User: The target is MxaH, from Methylocaldum.

Target sequence: MAESAANAPDRVDKLRKAKFLNLTENEVAAEWLALQEHREDPSYRPSSGDIAEFEQRIKLLARYTQEDRRMVANRTVQTRDLLAEHDVHETLLTLLDGMADVAEAHVVGNYGTYCQWYVNLRQGRLDHRQALQQMMALKRAP

Starting binder: MTLEELFAKLEKEGIPVPEEKKKAIREAVEKKGKKEAQFEIFEILSEGLDEENPKKFFILMRIVNEFNKEAQ

A model of the two together, with the target as the first chain:
């Protein structure tokens, strides 16, 4: 049916346009991240593999930081956008991988604090690897 | 930017900063300076905010980032 085909893109289009996830949207967080990684491509449809890559990372971070998946997703997108305002460009996957390394080094704090710390360091002239290395080496508790 | 300017900017954007948070932040800055206190400041300010309004959380991040840059 023609209406059924149109309705499927409508769900993805609505999710693509969401500026943030609310309290009930943990189950779509990985899919939303995939869409946000390709925000400028309205024809992009995430594969199950694309979603799984984000799901693995946000589940790990949610466990380490004791926050839910939608909070991790929201902060990661907000971090990318804040960095871009200052001409620092990183992918969401790169940010998630970096924060997972920091959380694995047992840096205590909430995920938003890790994100704020990373932003400060990148604006302080450190590149991605240098910022993460300093975060893991200093073990500053928030 | 001063701490009082930080608090005023946040309140102007609808992000409440109760007196107990202001006191804790002033004490942290007095003890170890703005640069060393920056993560404690963010953690205190962000407490309880994310669950209600992710948009305000982004505004908090932006304003605190401005404060931190000036504390360099």
């Amino acid at each position: 049916m023609a209406e059924s085909a149109a309705n499927a893109p409508d769900r993805v289009d609505k999710l693509r346009k969401a500026k943030f996830l609310n309290l009930t949207e943990n189950e779509v967080a990985a899919e939303w991240l995939a869409l946000q990684e390709h925000r400028e491509d309205p024809s992009y449809r995430p594969s199950s593999g694309d979603i799984a890559e984000f799901e693995q990372r946000i589940k790990l971070l949610a466990r380490y930081t004791q926050e839910d998946r939608r909070m991790v997703a929201n902060r990661t997108v907000q971090t990318r956008d804040l960095l871009a305002e200052h001409d620092v460009h990183e992918t969401l996957l790169t940010l998630l991988d970096g924060m997972a390394d920091v959380a694995e080094a047992h840096v205590v704090g909430n995920y938003g604090t890790y994100c704020q710390w990373y932003v400060n360091l990148r604006q302080g002239r450190l590149d991605h690897r240098q910022a993460l290395q300093q975060m893991m080496a200093l073990k500053r508790a928030p | 930017m001063t701490l009082e300017e930080l608090f005023a900017k946040l309140e102007k954007e609808g992000i409440p900063v109760p007196e107990e948070k202001k006191k804790a932040i002033r004490e942290a800055v007095e003890k170890k300076g703005k640069k060393e206190a920056q993560f404690e400041i963010f953690e205190i300010l962000s407490e309880g905010l994310d669950e209600e309004n992710p948009k305000k959380f982004f505004i908090l991040m932006r304003i605190v980032n401005e404060f931190n840059k000036e504390a360099q």

All structures and outcomes here are computed, so every statement about binding is a prediction, not a measurement.

The first round changes Lys69 to Val in the binder's fourth helix, where the lysine grazes the target's His86 and Gln123. What happens?

Reply: The variant ranks lower than the starting design, which remains the parent. Val69 only brushes the target's Asn120 and Gln123. Although the binder's Met61 and Asn65 gain packing, a β-branched residue may suit this helix less well than lysine.

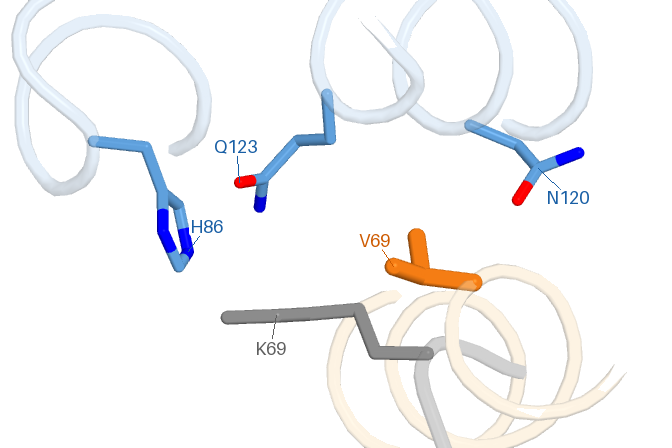
Lys69 to Val near the target's His86, Asn120 and Gln123, with the old side chain gray, the new one orange and target residues blue. Only one of the repeated predictions is pictured each time, with dashes for its possible hydrogen bonds; the description keeps to bonds found in a majority of the models.

User: In the same helix, Phe58 packs against the target's Gln78, Asp81 and Leu82, and Asn65 hydrogen-bonds to its Gln123. What about Phe58 to Ile with Asn65 to Ala?

Reply: This pair is predicted to bind better and becomes the parent. Ile58 keeps Gln78 and Leu82, while Ala65 lightly touches the target's Gln116, Val119, Asn120 and Gln123. The pose shifts, giving the binder's Glu52 a salt bridge to the target's Arg70, and Met61 packing against the target's Cys115 and Gln116. Smaller side chains may let the helix settle differently, but neither substitution can be credited alone.

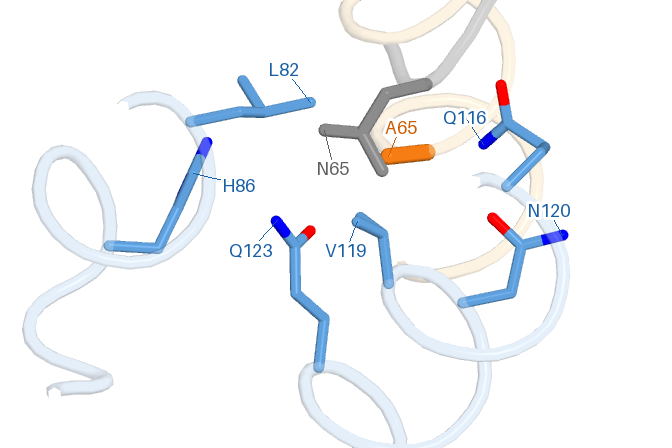
Asn65 to Ala, with the target's Gln116, Val119, Asn120 and Gln123.

User: Besides that salt bridge, the loop residue Glu52 rests on the target's Leu23. How does Glu52 to Trp fare?

Reply: It scores far below the parent, and the binder can no longer be placed reliably. A bulky indole may not fit there, and it offers Arg70 no countercharge.

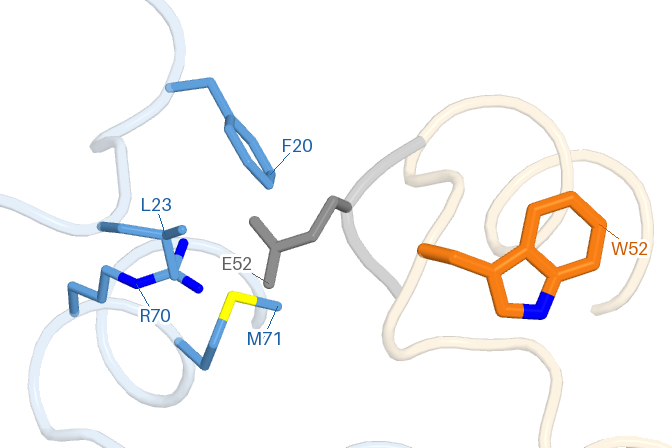
Glu52 to Trp, with the target's Phe20, Leu23, Arg70 and Met71.

User: Glu43, in the binder's third helix, lies against the target's Thr113. What does Glu43 to Lys do?

Reply: The substitution is expected to hurt. Lys43 makes no consistent contact with the target. Losing the Thr113 packing may matter, as may bringing a positive charge near the target's Arg140.

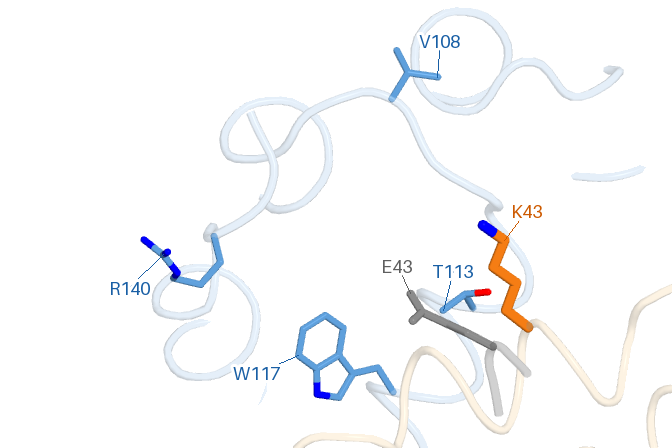
Glu43 to Lys, with the target's Val108, Thr113, Trp117 and Arg140.

User: Next come Glu52 to Lys and Phe57 to Ala. The glutamate meets the target's Leu23 and Arg70, and the phenylalanine, in the fourth helix, lies against its Arg75.

Reply: Predicted binding is much worse, with no dependable binding arrangement. Lysine could repel Arg70, and alanine removes the ring from Arg75. Either or both could be responsible.

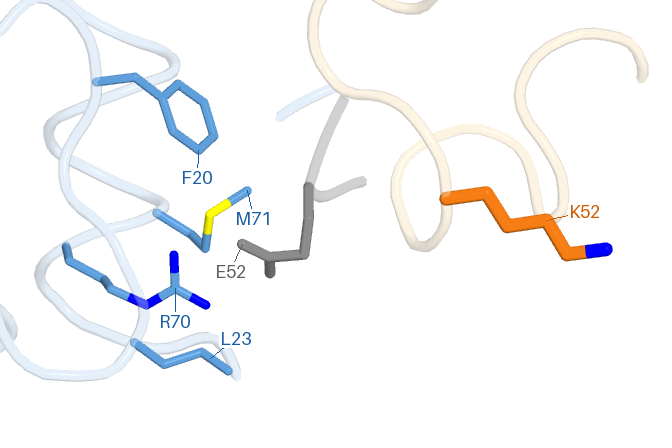
Glu52 to Lys, overlaid on the parent's pose, with the target's Leu23 and Arg70.

User: What about Glu52 to Gln with Ala65 to Leu? Glu52 has the same partners, and Ala65 just skims the target around Val119 and Asn120.

Reply: The pair ranks about level with the parent, which stays. Gln52 loses the salt bridge and only grazes the target's Phe20 and Leu23, while Leu65 packs on Val119 and Asn120. The binder's Glu51 takes over the pairing with Arg70, though Glu43 and Met61 lose contacts. Gains and losses may cancel, and Glu52's own charge appears dispensable here.

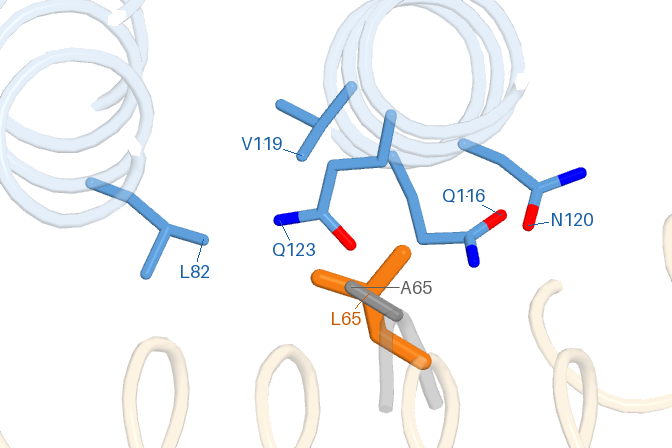
Ala65 to Leu, with the target's Val119, Asn120 and Gln123.

User: Gln38, in the third helix, makes only glancing contact with the target's Asn120. How about Gln38 to Leu?

Reply: That scores below the parent. Leu38 touches Asn120 just as faintly, so the contacts do not explain the drop.

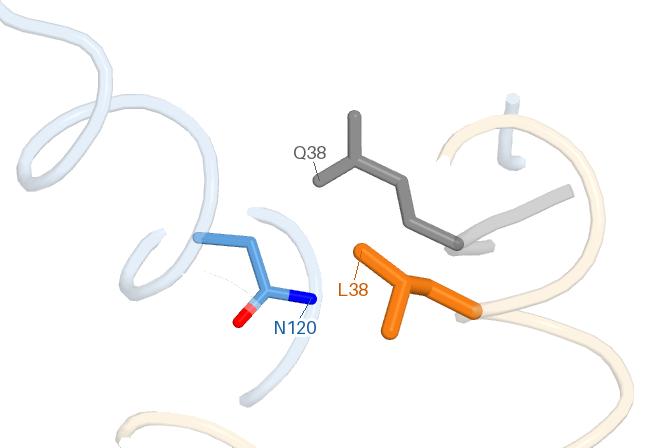
Gln38 to Leu, beside the target's Asn120.

User: This round combines Glu43 to Tyr and Arg62 to Glu. Glu43 sits on the target's Thr113, while Arg62, in the fourth helix, packs on its Leu82 and forms a salt bridge with its Glu85.

Reply: Together they are expected to hurt greatly. Tyr43 keeps Thr113 and Glu62 keeps Leu82, but Glu62 now faces the like charge of Glu85. The binder's Glu51 also ends up near the target's Glu67, and Met61 loses its backbone hydrogen bond to the target's Gln116. Repulsion is a plausible cause, though the tyrosine may contribute.

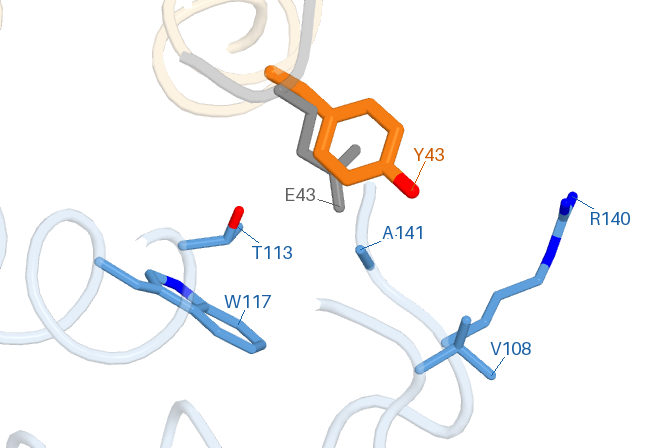
Glu43 to Tyr, with the target's Thr113, Trp117 and Arg140.

User: And Glu40 to Asn with Leu60 to Phe? Glu40, in the third helix, has no steady target partner, and Leu60, in the fourth, brushes the target's Gln116.

Reply: The variant ranks lower. Asn40 finds no partner either, and Phe60 still only brushes Gln116. Elsewhere the binder's Phe39 gains the target's Val108, while Glu43 loses Thr113. The effect may be indirect, perhaps through the binder's own packing.

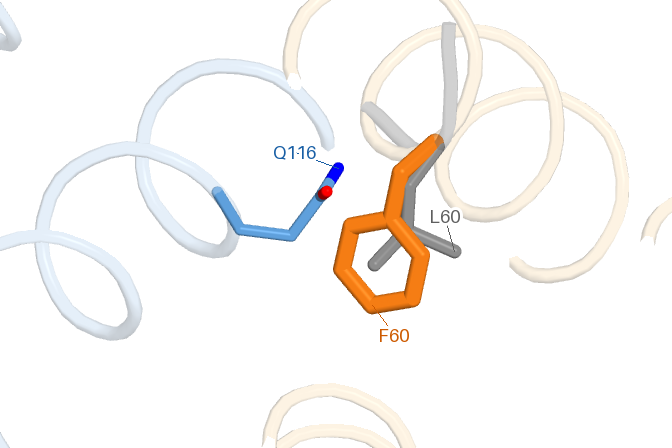
Leu60 to Phe, beside the target's Gln116.

User: In the loop, Glu51 has a backbone hydrogen bond with the target's Arg75, and Glu52 meets its Leu23 and Arg70. What comes of Glu51 to Arg with Glu52 to Arg?

Reply: It falls far below the parent in score, and the model finds no convincing placement. Turning an acidic stretch basic beside the target's arginines probably replaces attraction with repulsion.

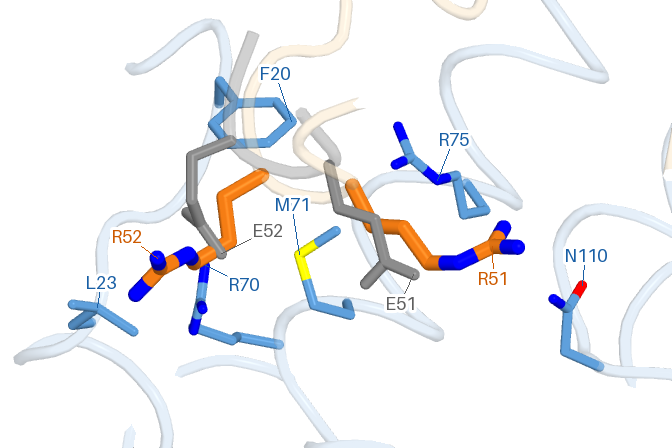
Glu51 to Arg and Glu52 to Arg, overlaid on the parent's pose, with the target's Arg70 and Arg75.

User: Now Pro54 to Ser and Met61 to Phe, both in the fourth helix. Pro54 packs on the target's Phe20. Met61 lies against its Leu82, Cys115 and Gln116, with a backbone hydrogen bond to Gln116.

Reply: The pair is predicted to bind far worse, and how it would dock is uncertain. Serine gives up proline's rigidity and nonpolar surface, while a stiff phenyl ring may not fit where flexible methionine does. Their effects cannot be separated.

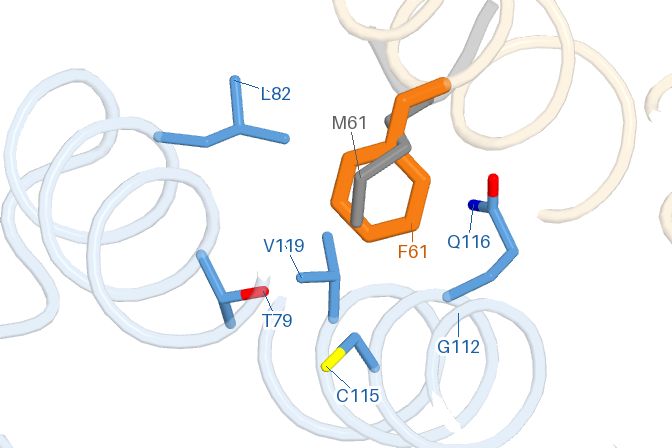
Met61 to Phe, with the target's Leu82, Cys115 and Gln116.

User: Back at Gln38, with its faint touch on the target's Asn120, what does Gln38 to Val do?

Reply: The score is essentially unchanged, so the parent stands. Val38 grazes Asn120 too. The amide seems unnecessary, but the contacts do not show why valine fares differently from leucine.

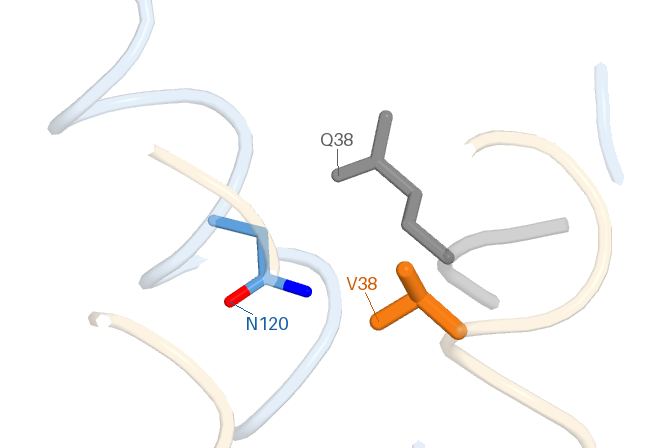
Gln38 to Val, beside the target's Asn120.

User: Phe57 rests on the target's Arg75, and Ile58 on its Gln78 and Leu82. What about Phe57 to Tyr with Ile58 to Phe?

Reply: This ranks higher and is carried forward as the parent. Tyr57 stays on Arg75, and the restored Phe58 reaches the target's Asp81 as well as Gln78 and Leu82. The pose shifts, dropping the salt bridge from Glu52 to Arg70 and the packing of the binder's Phe42 and Met61 on the target's Gly112 and Cys115, respectively. Tyrosine's electron-rich ring may suit arginine, and phenylalanine covers more surface, but the credit cannot be divided.

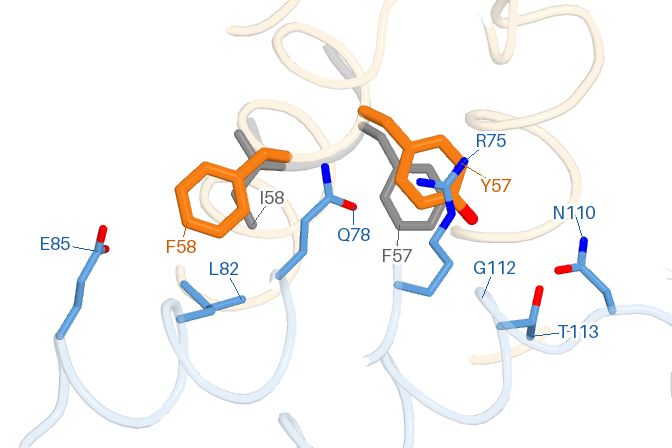
Phe57 to Tyr and Ile58 to Phe, with the target's Arg75, Gln78 and Leu82.

User: Lys34, in the third helix, has no lasting contact with the target. Does Lys34 to Arg matter?

Reply: Predicted binding is about the same, and the parent is kept. Arg34 also lacks a partner, and preserving the charge away from the interface probably disturbs little.

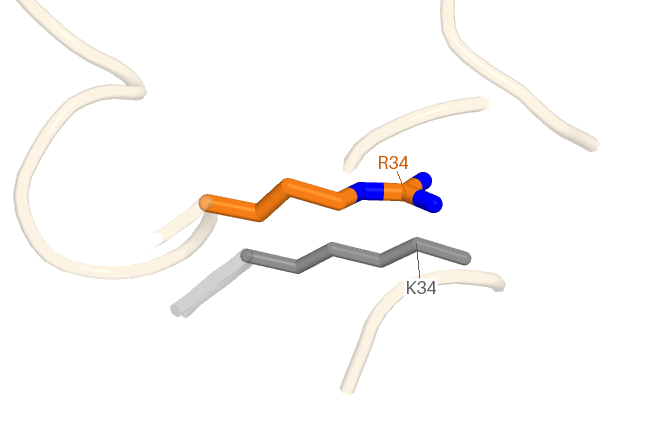
Lys34 to Arg, with no target residue close enough to draw.

User: Phe39, in the third helix, packs on the target's Thr113 and Trp117, and Tyr57 on its Arg75. How do Phe39 to His and Tyr57 to Asp fare?

Reply: The variant ranks far lower. His39 touches Thr113 and the target's Ala141 but loses Trp117, while Asp57 forms a salt bridge with Arg75. The new ion pair apparently cannot make up for lost aromatic packing at one or both positions.

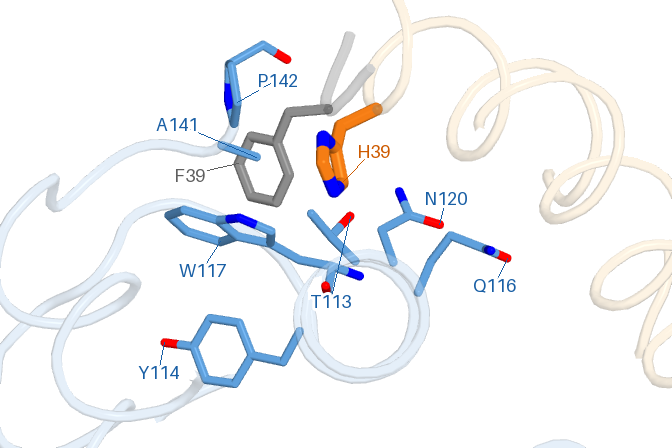
Phe39 to His, with the target's Thr113, Trp117 and Ala141.

User: Val64, in the fourth helix, packs against the target's Gln116. What happens with Val64 to Ala?

Reply: It is expected to help, and the variant becomes the parent. Ala64 hardly touches Gln116, and the binder's Asn68 loses a hydrogen bond to the target's Asn120, so added contact is not the explanation. Alanine favors helices more than valine does, and it may also leave Gln116 more room.

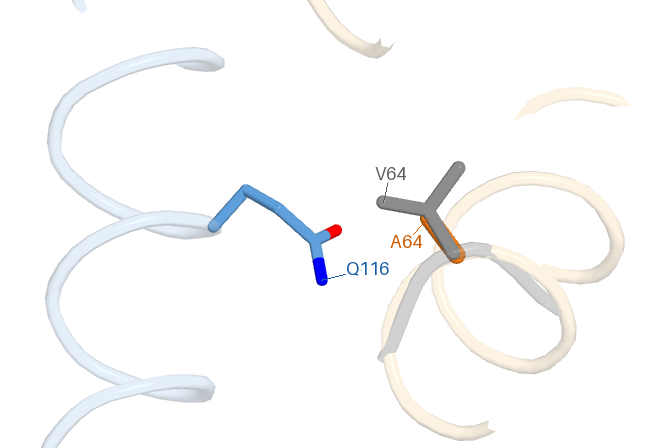
Val64 to Ala, beside the target's Gln116.

User: What about Arg62 to Gln with Ala65 to Asn? Arg62 packs on the target's Leu82 and pairs with its Glu85, and Ala65 now has a backbone hydrogen bond to its Gln123.

Reply: They score about even with the parent and are not kept. Gln62 hydrogen-bonds to Glu85, and Asn65 to the target's His86 and Gln123. The binder's Phe39 trades Thr113 for the target's Gln116, Asn120 and Pro142, while Asn68 loses its packing on Asn120. Neutral hydrogen bonds may be able to stand in for the salt bridge.

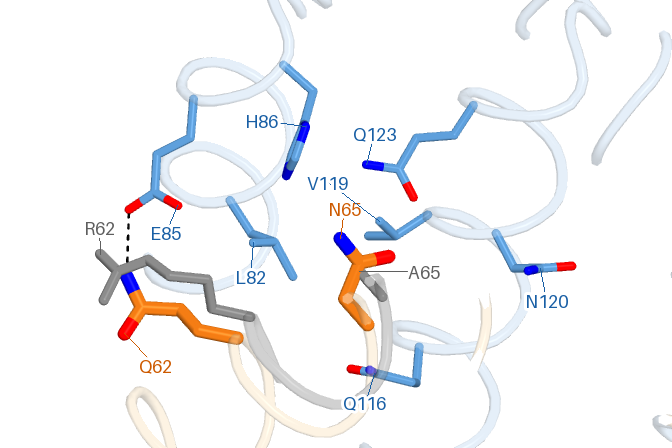
Arg62 to Gln and Ala65 to Asn, with the target's Glu85, His86 and Gln123.

User: Glu36, in the third helix, grazes the target's Pro142, and Phe58 covers its Gln78, Asp81 and Leu82. What do Glu36 to Ile and Phe58 to Ile give?

Reply: The pair is predicted to bind worse. Ile36 has no steady contact, and Ile58 keeps only Gln78. The binder's Gln38 and Glu52 gain polar links to the target's Asn120 and Arg70, respectively, but Phe39 loses the target's Ala141 and Pro54 loses its backbone hydrogen bond to Gln78. Reduced coverage at 58 may be the cause, though isoleucine there belonged to an earlier improvement and Ile36 could also be responsible.

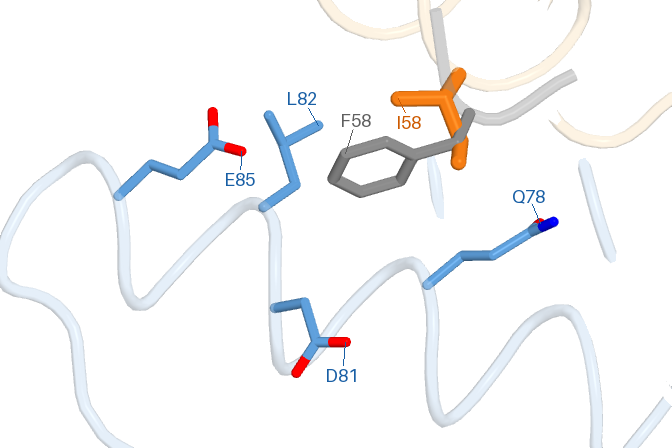
Phe58 to Ile, with the target's Gln78, Asp81, Leu82 and Glu85.

User: Which design is best overall, and what does this target want from a binder?

Reply: The best is the parent formed by Val64 to Ala, which also carries Phe57 to Tyr and Asn65 to Ala. It ranks far higher than the start, and its modelled interface is confident.

Final binder: MTLEELFAKLEKEGIPVPEEKKKAIREAVEKKGKKEAQFEIFEILSEGLDEENPKKYFILMRIAAEFNKEAQ

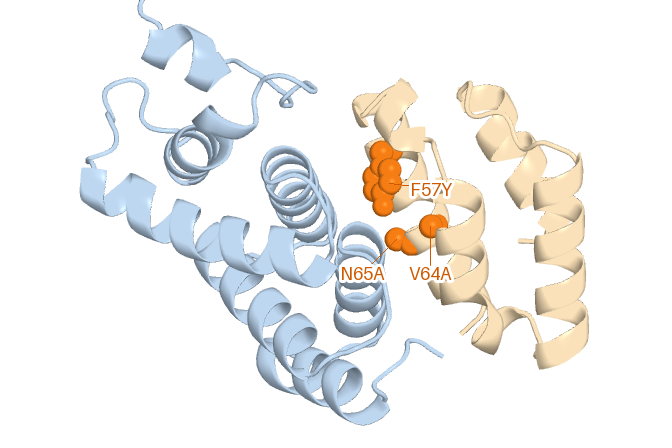
The final complex, with the target pale blue, the binder pale orange and side chains that differ from the start as orange spheres.

The predictions favor aromatic and nonpolar packing from the binder's third and fourth helices. In the third, Phe39 covers the target's Thr113, Trp117 and Ala141, Phe42 its Thr113 and Gln116, and Glu43 its Thr113. In the fourth, Pro54 meets the target's Phe20 and Gln78, Tyr57 its Arg75, Phe58 its Gln78, Asp81 and Leu82, and flexible Met61 its Leu82 and Gln116.

Further along, they favor a basic or hydrogen-bonding side chain at binder position 62, facing the target's Glu85, and a small alanine at 64. Position 65 appears more tolerant, and with Asn68 it reaches the target's Gln123. The binder's loop is best kept acidic near the target's Arg70 and Arg75, with Asp50 pairing with Arg75.

They disfavor tryptophan at 52, lysine at 43, leucine at 38 and valine at 69. On the less certain evidence of paired substitutions, they also argue against positive charge at 51 and 52, an acid at 62, losing the phenylalanine at 39 or the ring at 57, and replacing Pro54 and Met61 together.